The starting design is a 63-residue minibinder with three helices, set against a DUF192 domain-containing protein from Actinomycetota.

Target: MREVRIVNLTRDSVLAEKAAVAETPGSRRRGLLGTDCLETGGGLLILPCRQVHTFGMRYPIDVVFVDESWAVRRVSHNMKPGRLGALVLSSRAVIELPAGRAMDTQTQAGDILDALPVRGRR

Starting design: DNMSLAERLERLRRILERMVRRAEEEGDEVDSDEAQEQIDEIVEHAKEHGESIDEMIELIRGF

A model of the two together, with the target as the first chain:
């Protein structure tokens, strides 16, 4: 999967230094299944996507819903395994992050995000 | 409660359909709290009866 750096332009902060991009049917269905954690600075960008679930996951995550303009529509903090997320019809993509990351960056509805090339690669 | 897994899945399906209709009618996001309550009951029922939750997961995925 390709990788991107996800930033919060409104807060001048970084949500993920290196997020994988799930943009095929198989990768969207798989999501984070089979992993024990998200690395610090990691994440998953799922597109298109307007609802997620955590069945089969082993750890909690933060879930950030963005519309087609990359404006945050909803943040679900510390979503535990075995849950069905909210349905956000305006969402075009979902970003899954280590639990606590959205709060640490003060990310909230109305913020504008962006996906950029990964930094610091040799 | 004495409901079968199939009856519980049908109840969940109706809840999920209602969620989609509410979101479409109001142009809003819709919380999954009602669906989660039924999901929790299905998971508990499946544990008690040695049944799989795979059908539930596939039902959710269809929405």
């Amino acid at each position: 999967m390709r990788e991107v750096r996800i930033v919060n332009l409104t807060r001048d902060s970084v949500l993920a230094e290196k997020a994988a991009v799930a943009e095929t049917p198989g990768s969207r269905r798989r999501g984070l299944l089979g992993t024990d954690c998200l690395e610090t600075g990691g994440g998953l960008l799922i597109l298109p996507c307007r609802q997620v679930h955590t069945f089969g996951m082993r750890y909690p995550i933060d879930v950030v819903f963005v519309d087609e303009s990359w404006a945050v529509r909803r943040v679900s903090h510390n979503m535990k395994p075995g849950r069905l997320g909210a349905l956000v019809l305006s969402s075009r993509a979902v970003i899954e992050l280590p639990a606590g990351r959205a709060m640490d960056t003060q990310t909230q509805a109305g913020d504008i995000l962006d996906a950029l090339p990964v930094r610091g690669r040799r | 409660d004495n409901m079968s897994l199939a009856e519980r899945l049908e109840r969940l399906r109706r809840i999920l359909e209602r969620m989609v209709r509410r979101a479409e009618e109001e142009g809003d996001e819709v919380d999954s709290d009602e669906a989660q309550e039924q999901i929790d009951e299905i998971v508990e029922h499946a544990k008690e009866h040695g049944e799989s939750i795979d059908e539930m997961i596939e039902l959710i995925r269809g929405f």

All structures and binding changes here are computer predictions, not measurements.

The binder's first helix rests against target L87 and L89. The following loop pairs backbones with target L87 and forms salt bridges to target R74. The second helix meets the target's G82 to L84 stretch and F55, while the third covers target H53 and F55 and approaches R29. Each variant makes substitutions in the working design, the best binder so far.

Q: Is there any binding benefit from R61D?

A: None, it is a large predicted liability. Binder R61, in the third helix, lies against the like-charged target R29, so an acid might seem a natural partner. Yet the variant has no reliable placement on the target, leaving no contacts to explain the loss.

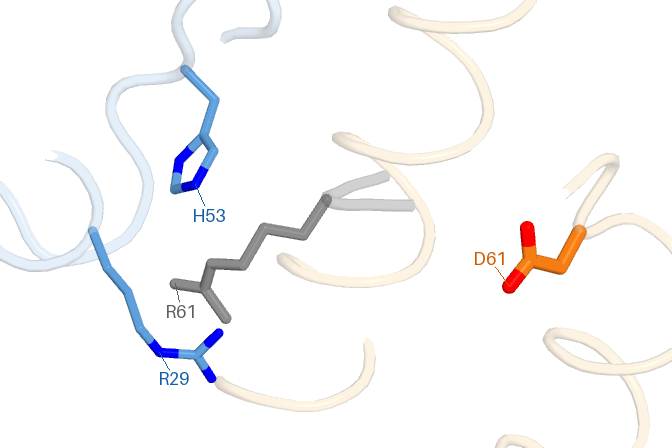
R61D overlaid on the earlier pose near target R29 and H53, with the old side chain gray, the new one orange and target residues blue. The close-ups each come from a single predicted structure, whose polar contacts are dashed; only those that persist from model to model count as bonds in the text.

Q: Do V30P and E58D sacrifice binding strength?

A: Yes, much predicted strength is lost, and the pose becomes uncertain. Binder V30 hydrogen-bonds backbone to backbone with target L87, and proline lacks an amide hydrogen. Binder E58 forms a salt bridge with target R29, which a shorter aspartate may not reach. Either could be responsible.

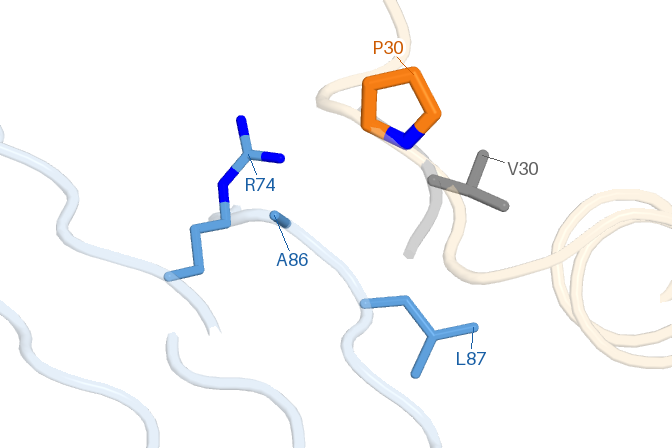
V30P with target R74, A86 and L87.

Q: With V30I and Q36W, would the binder hold on more firmly?

A: No, far less firmly in the prediction, with no dependable pose. Isoleucine enlarges the loop residue beside target L87. Tryptophan replaces a second-helix glutamine that hydrogen-bonds to the backbone of target G82 and L84, and its ring may be too bulky there.

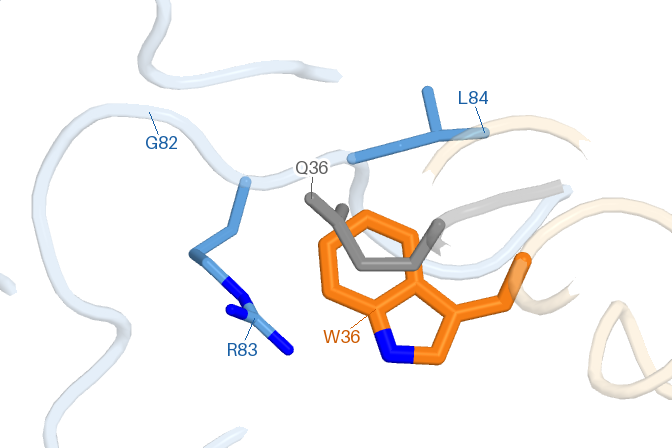
Q36W with target G82, R83 and L84.

Q: Do D31K and S32G make the binder bind better?

A: No, predicted binding is far worse and the placement is unresolved. Lysine puts a positive charge where binder D31 pairs with target R74. Glycine removes the side chain touching target L84 and may loosen the loop.

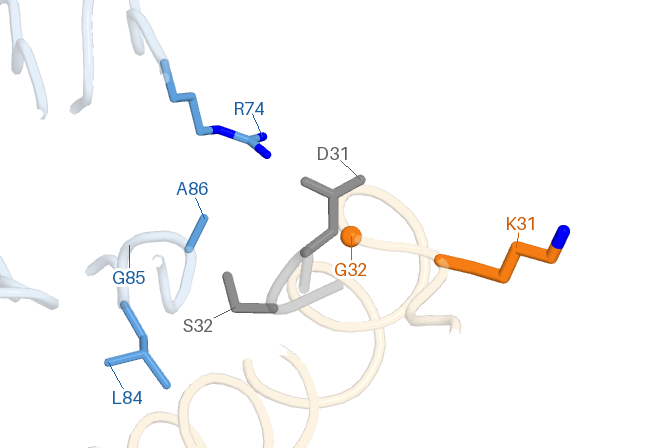
S32G and D31K overlaid on the earlier pose, with target R74, L84, G85 and A86.

Q: Are V30L and I60A likely to strengthen binding?

A: No, they are expected to weaken it greatly. Binder L30 keeps the backbone bond to target L87, while binder S32 shifts its hydrogen bond from target L84 to G85. Binder I60 covers target H53 and F55, but alanine only grazes F55 and L84. Lost hydrophobic packing is a plausible cause, though it is not tested alone.

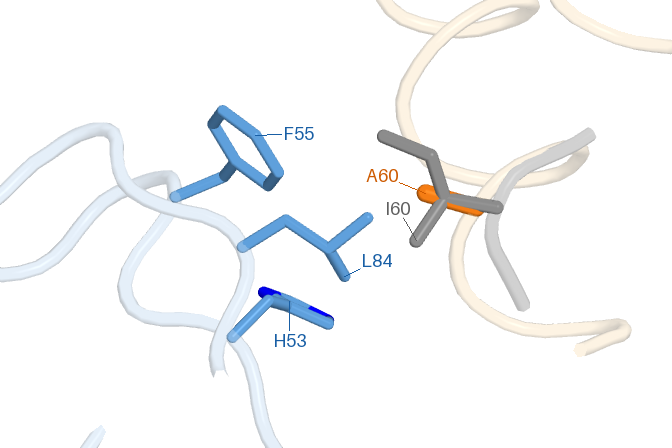
I60A with target H53, F55 and L84.

Q: Is E29V a favourable change?

A: It is about neutral in the prediction. Valine gives up this loop position's salt bridge to target R74 but still lies against R74 and V88, suggesting that fit matters more than charge here. The starting design remains the working design.

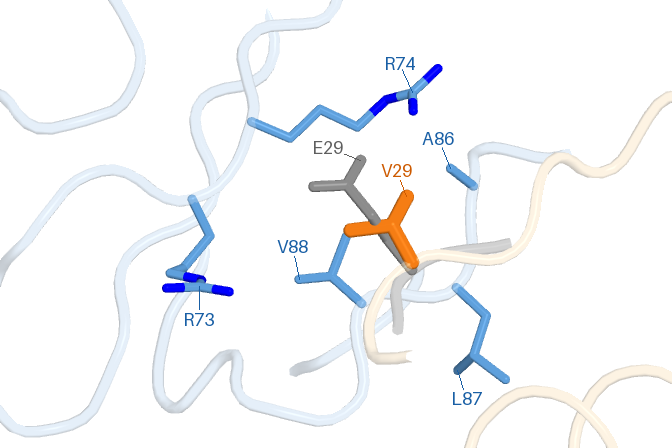
E29V with target R73, R74, A86, L87 and V88.

Q: Does any benefit come from D31S and R61F?

A: None, the predicted loss is large. Serine drops the salt bridge to target R74. Phenylalanine reaches target H53, F55 and L84, and binder M19 meets target L87, but binder M56 and I60 lose target F55 and binder E58 loses target R29. The new ring may displace its neighbours.

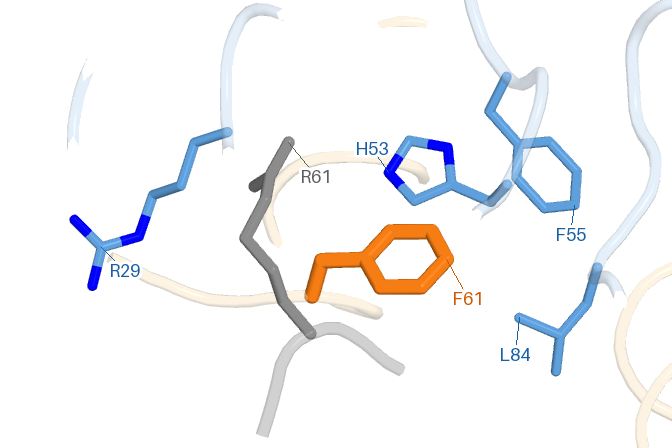
R61F with target R29, H53, F55 and L84.

Q: Does S32A cost binding strength?

A: No, predicted strength improves. Alanine gives up serine's hydrogen bond to the backbone of target L84 but stays against that residue. A small nonpolar group may suit the leucine better than a hydroxyl does. S32A enters the working design.

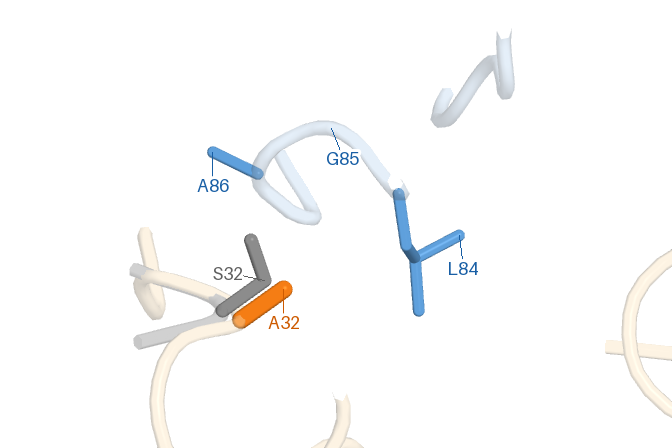
S32A with target L84, G85 and A86.

Q: Would Q36N and I60L give a firmer hold?

A: Yes, the modelled hold is firmer. The shorter asparagine loses the bond to target G82, keeps the one to L84's backbone, and lies against R83 and L84. Leucine adds target L84 to its contacts with H53 and F55. Binder D40 gains a salt bridge to target R83, and binder I53 and F63 reach target F55 and Q51 respectively, although binder I39 leaves target L84. The helices seem to settle more closely, and both substitutions are carried forward with shared credit.

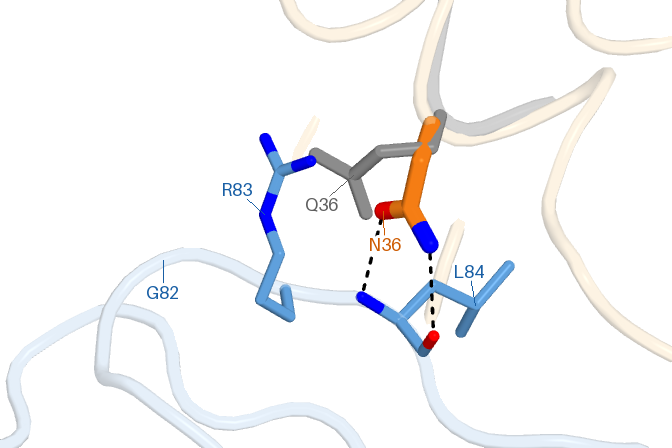
Q36N with target G82, R83 and L84.

Q: Does I39Y improve binding?

A: No, computed binding falls sharply. Tyrosine in the second helix touches target F55 as isoleucine does, but binder I53 and M56 lose F55, and binder L60 loses target H53. The larger ring probably crowds this hydrophobic cluster.

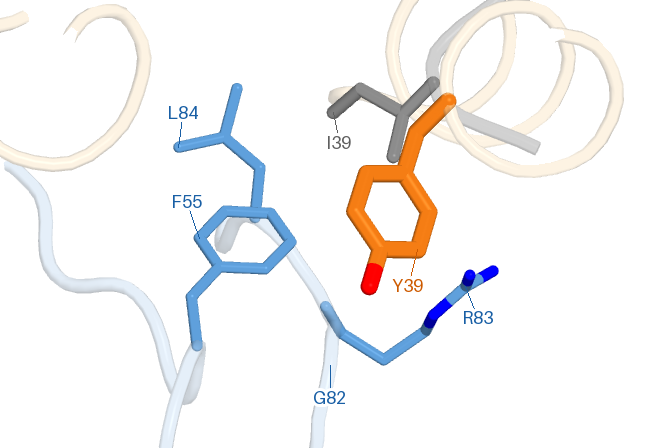
I39Y with target F55, G82, R83 and L84.

Q: Are E24D and D28S likely to tighten binding?

A: No, a large weakening is predicted. In the working design, binder E24 rests on target L89, while binder D28 forms a salt bridge with target R73 and hydrogen bonds with L89 and S90. The shorter replacements only brush the target, and binder L60 loses target H53. Dismantling this polar network may be the main cost.

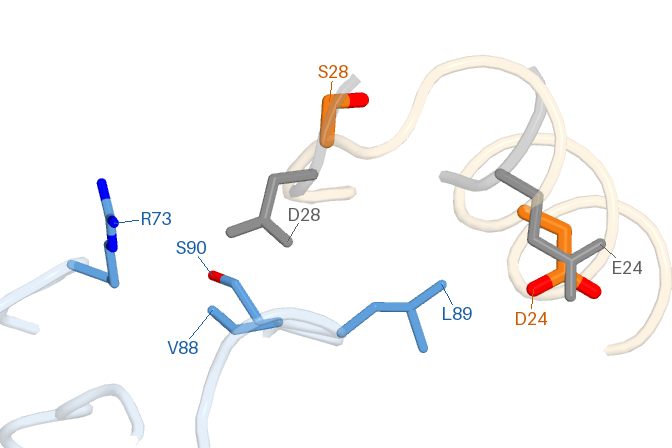
D28S and E24D with target R73, V88, L89 and S90.

Q: Are M19D and R61D favourable for binding?

A: Yes, the prediction is favourable. Binder D61 hydrogen-bonds to target H53, and the like-charge encounter with target R29 is gone. First-helix position 19 is marginal, with methionine skimming target Q51 and L87 and aspartate only L87. Binder I39 regains target L84, while binder F63 leaves target Q51. Since R61D alone fares badly in the starting design, its effect apparently depends on M19D or the intervening substitutions. Both join the working design.

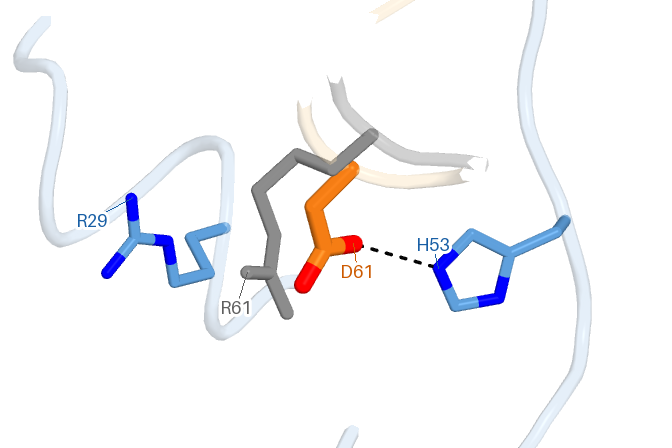
R61D with target R29 and H53.

Q: Is anything gained from L16F and D19W?

A: No, they are a large predicted liability. Both first-helix positions go from slight to fuller contact, with phenylalanine against target L84 and tryptophan against target Q51, L84, A86 and L87. The contacts do not explain the loss, and more contact need not mean a better fit.

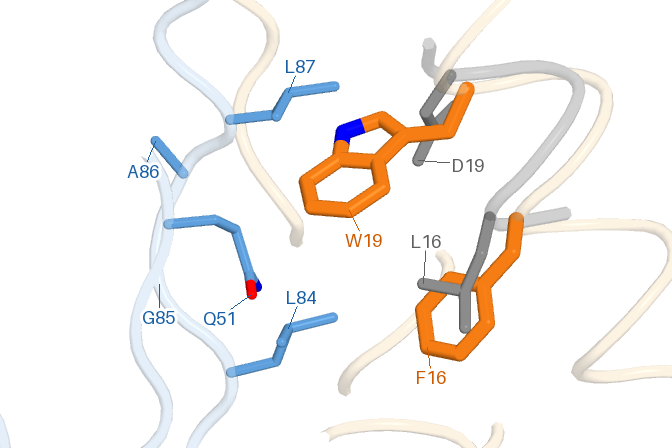
D19W and L16F with target Q51, L84, G85, A86 and L87.

Q: Does E29F sacrifice strength?

A: Yes, predicted strength drops steeply, and no trustworthy pose emerges. Binder E29 lies against target R74 and V88. Valine is tolerated here in the starting design without the salt bridge to R74, so the ring's bulk is a likelier problem than the missing charge.

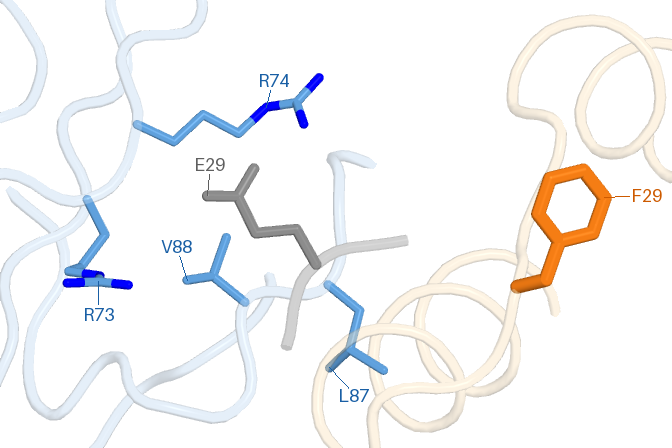
E29F overlaid on the earlier pose, with target R73, R74, L87 and V88.

Q: With D19F, would the binder grip more firmly?

A: No, the computed grip is far weaker. Phenylalanine, like aspartate, only skims target L87, so the contacts offer no explanation. This edge position may prefer a small or charged side chain.

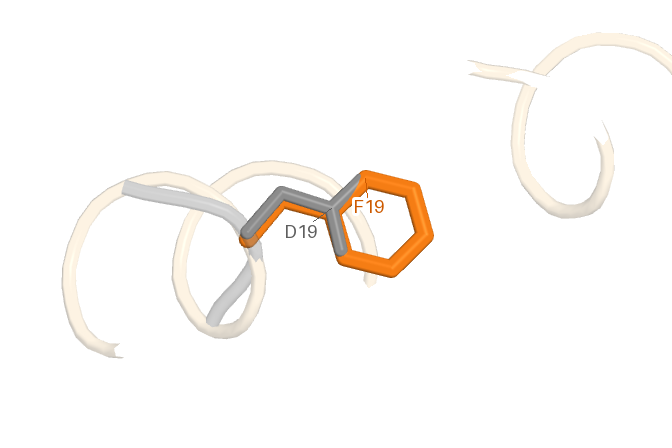
D19F, with no target residue close enough to be drawn.

Q: Do N36Q and L60I make binding better?

A: No, predicted binding is much worse, with no settled placement. These restore two starting residues, removing binder N36 from target R83 and L84, and binder L60 from target H53, F55 and L84. This supports the pair's value without separating their roles.

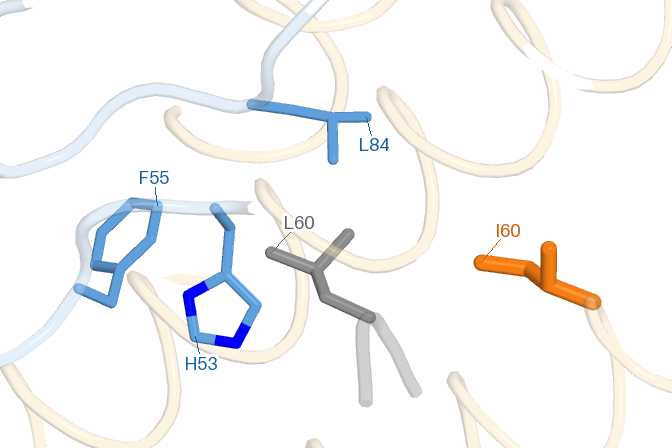
L60I overlaid on the earlier pose, with target H53, F55 and L84.

Q: Are L16A and N36I likely to strengthen binding?

A: No, they are expected to weaken it greatly, and the pose is uncertain. Isoleucine's side chain cannot make asparagine's hydrogen bond to the backbone of target L84. Binder L16 hardly reaches that residue, but shrinking it might destabilize the binder's own fold.

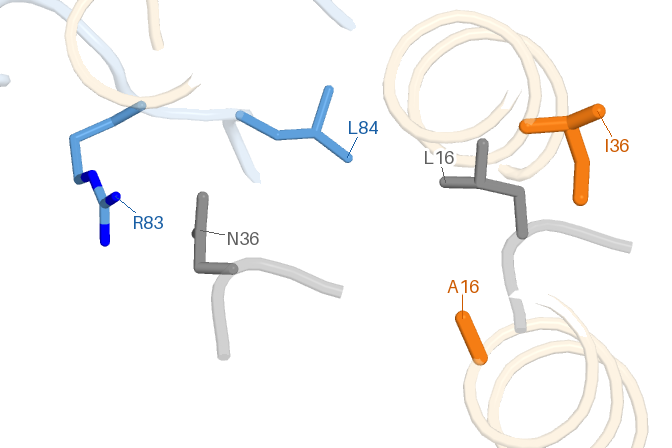
N36I and L16A overlaid on the earlier pose, with target R83 and L84.

The best design carries M19D, S32A, Q36N, I60L and R61D. It is predicted to bind far better than the start, with a confidently modelled interface.

Final design: DNMSLAERLERLRRILERDVRRAEEEGDEVDADEANEQIDEIVEHAKEHGESIDEMIELLDGF

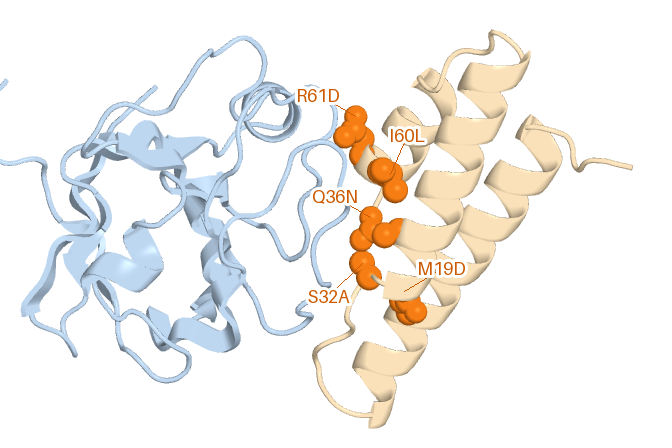
The final complex, with the target pale blue, the binder pale orange and side chains that differ from the start as orange spheres.

The predictions favour aliphatic side chains around target F55 and L84. Binder I39, V43, I53, M56, I57 and L60 gather around F55, while a small alanine at 32 meets L84. Binder V20, A23 and E24 cover target L87 and L89.

Polar contacts frame this packing. The favoured binder pairs the backbones of its D28 and V30 with target L89 and L87, and hydrogen-bonds D28 to target S90. It offers the acids D31 and D40 to target R74 and R83, and a short amide, N36, to the backbone of target L84. Binder position 29 accepts glutamate or, in the starting design, valine. Aspartate at 61 suits target H53, but is favoured only alongside the other retained substitutions.

The predictions argue against aromatic rings at binder positions 19, 29 and 39. Less certainly, since those substitutions come in pairs, they discourage shrinking 60, removing the acid at 28 or 31, and placing a bulky or nonpolar side chain at 36.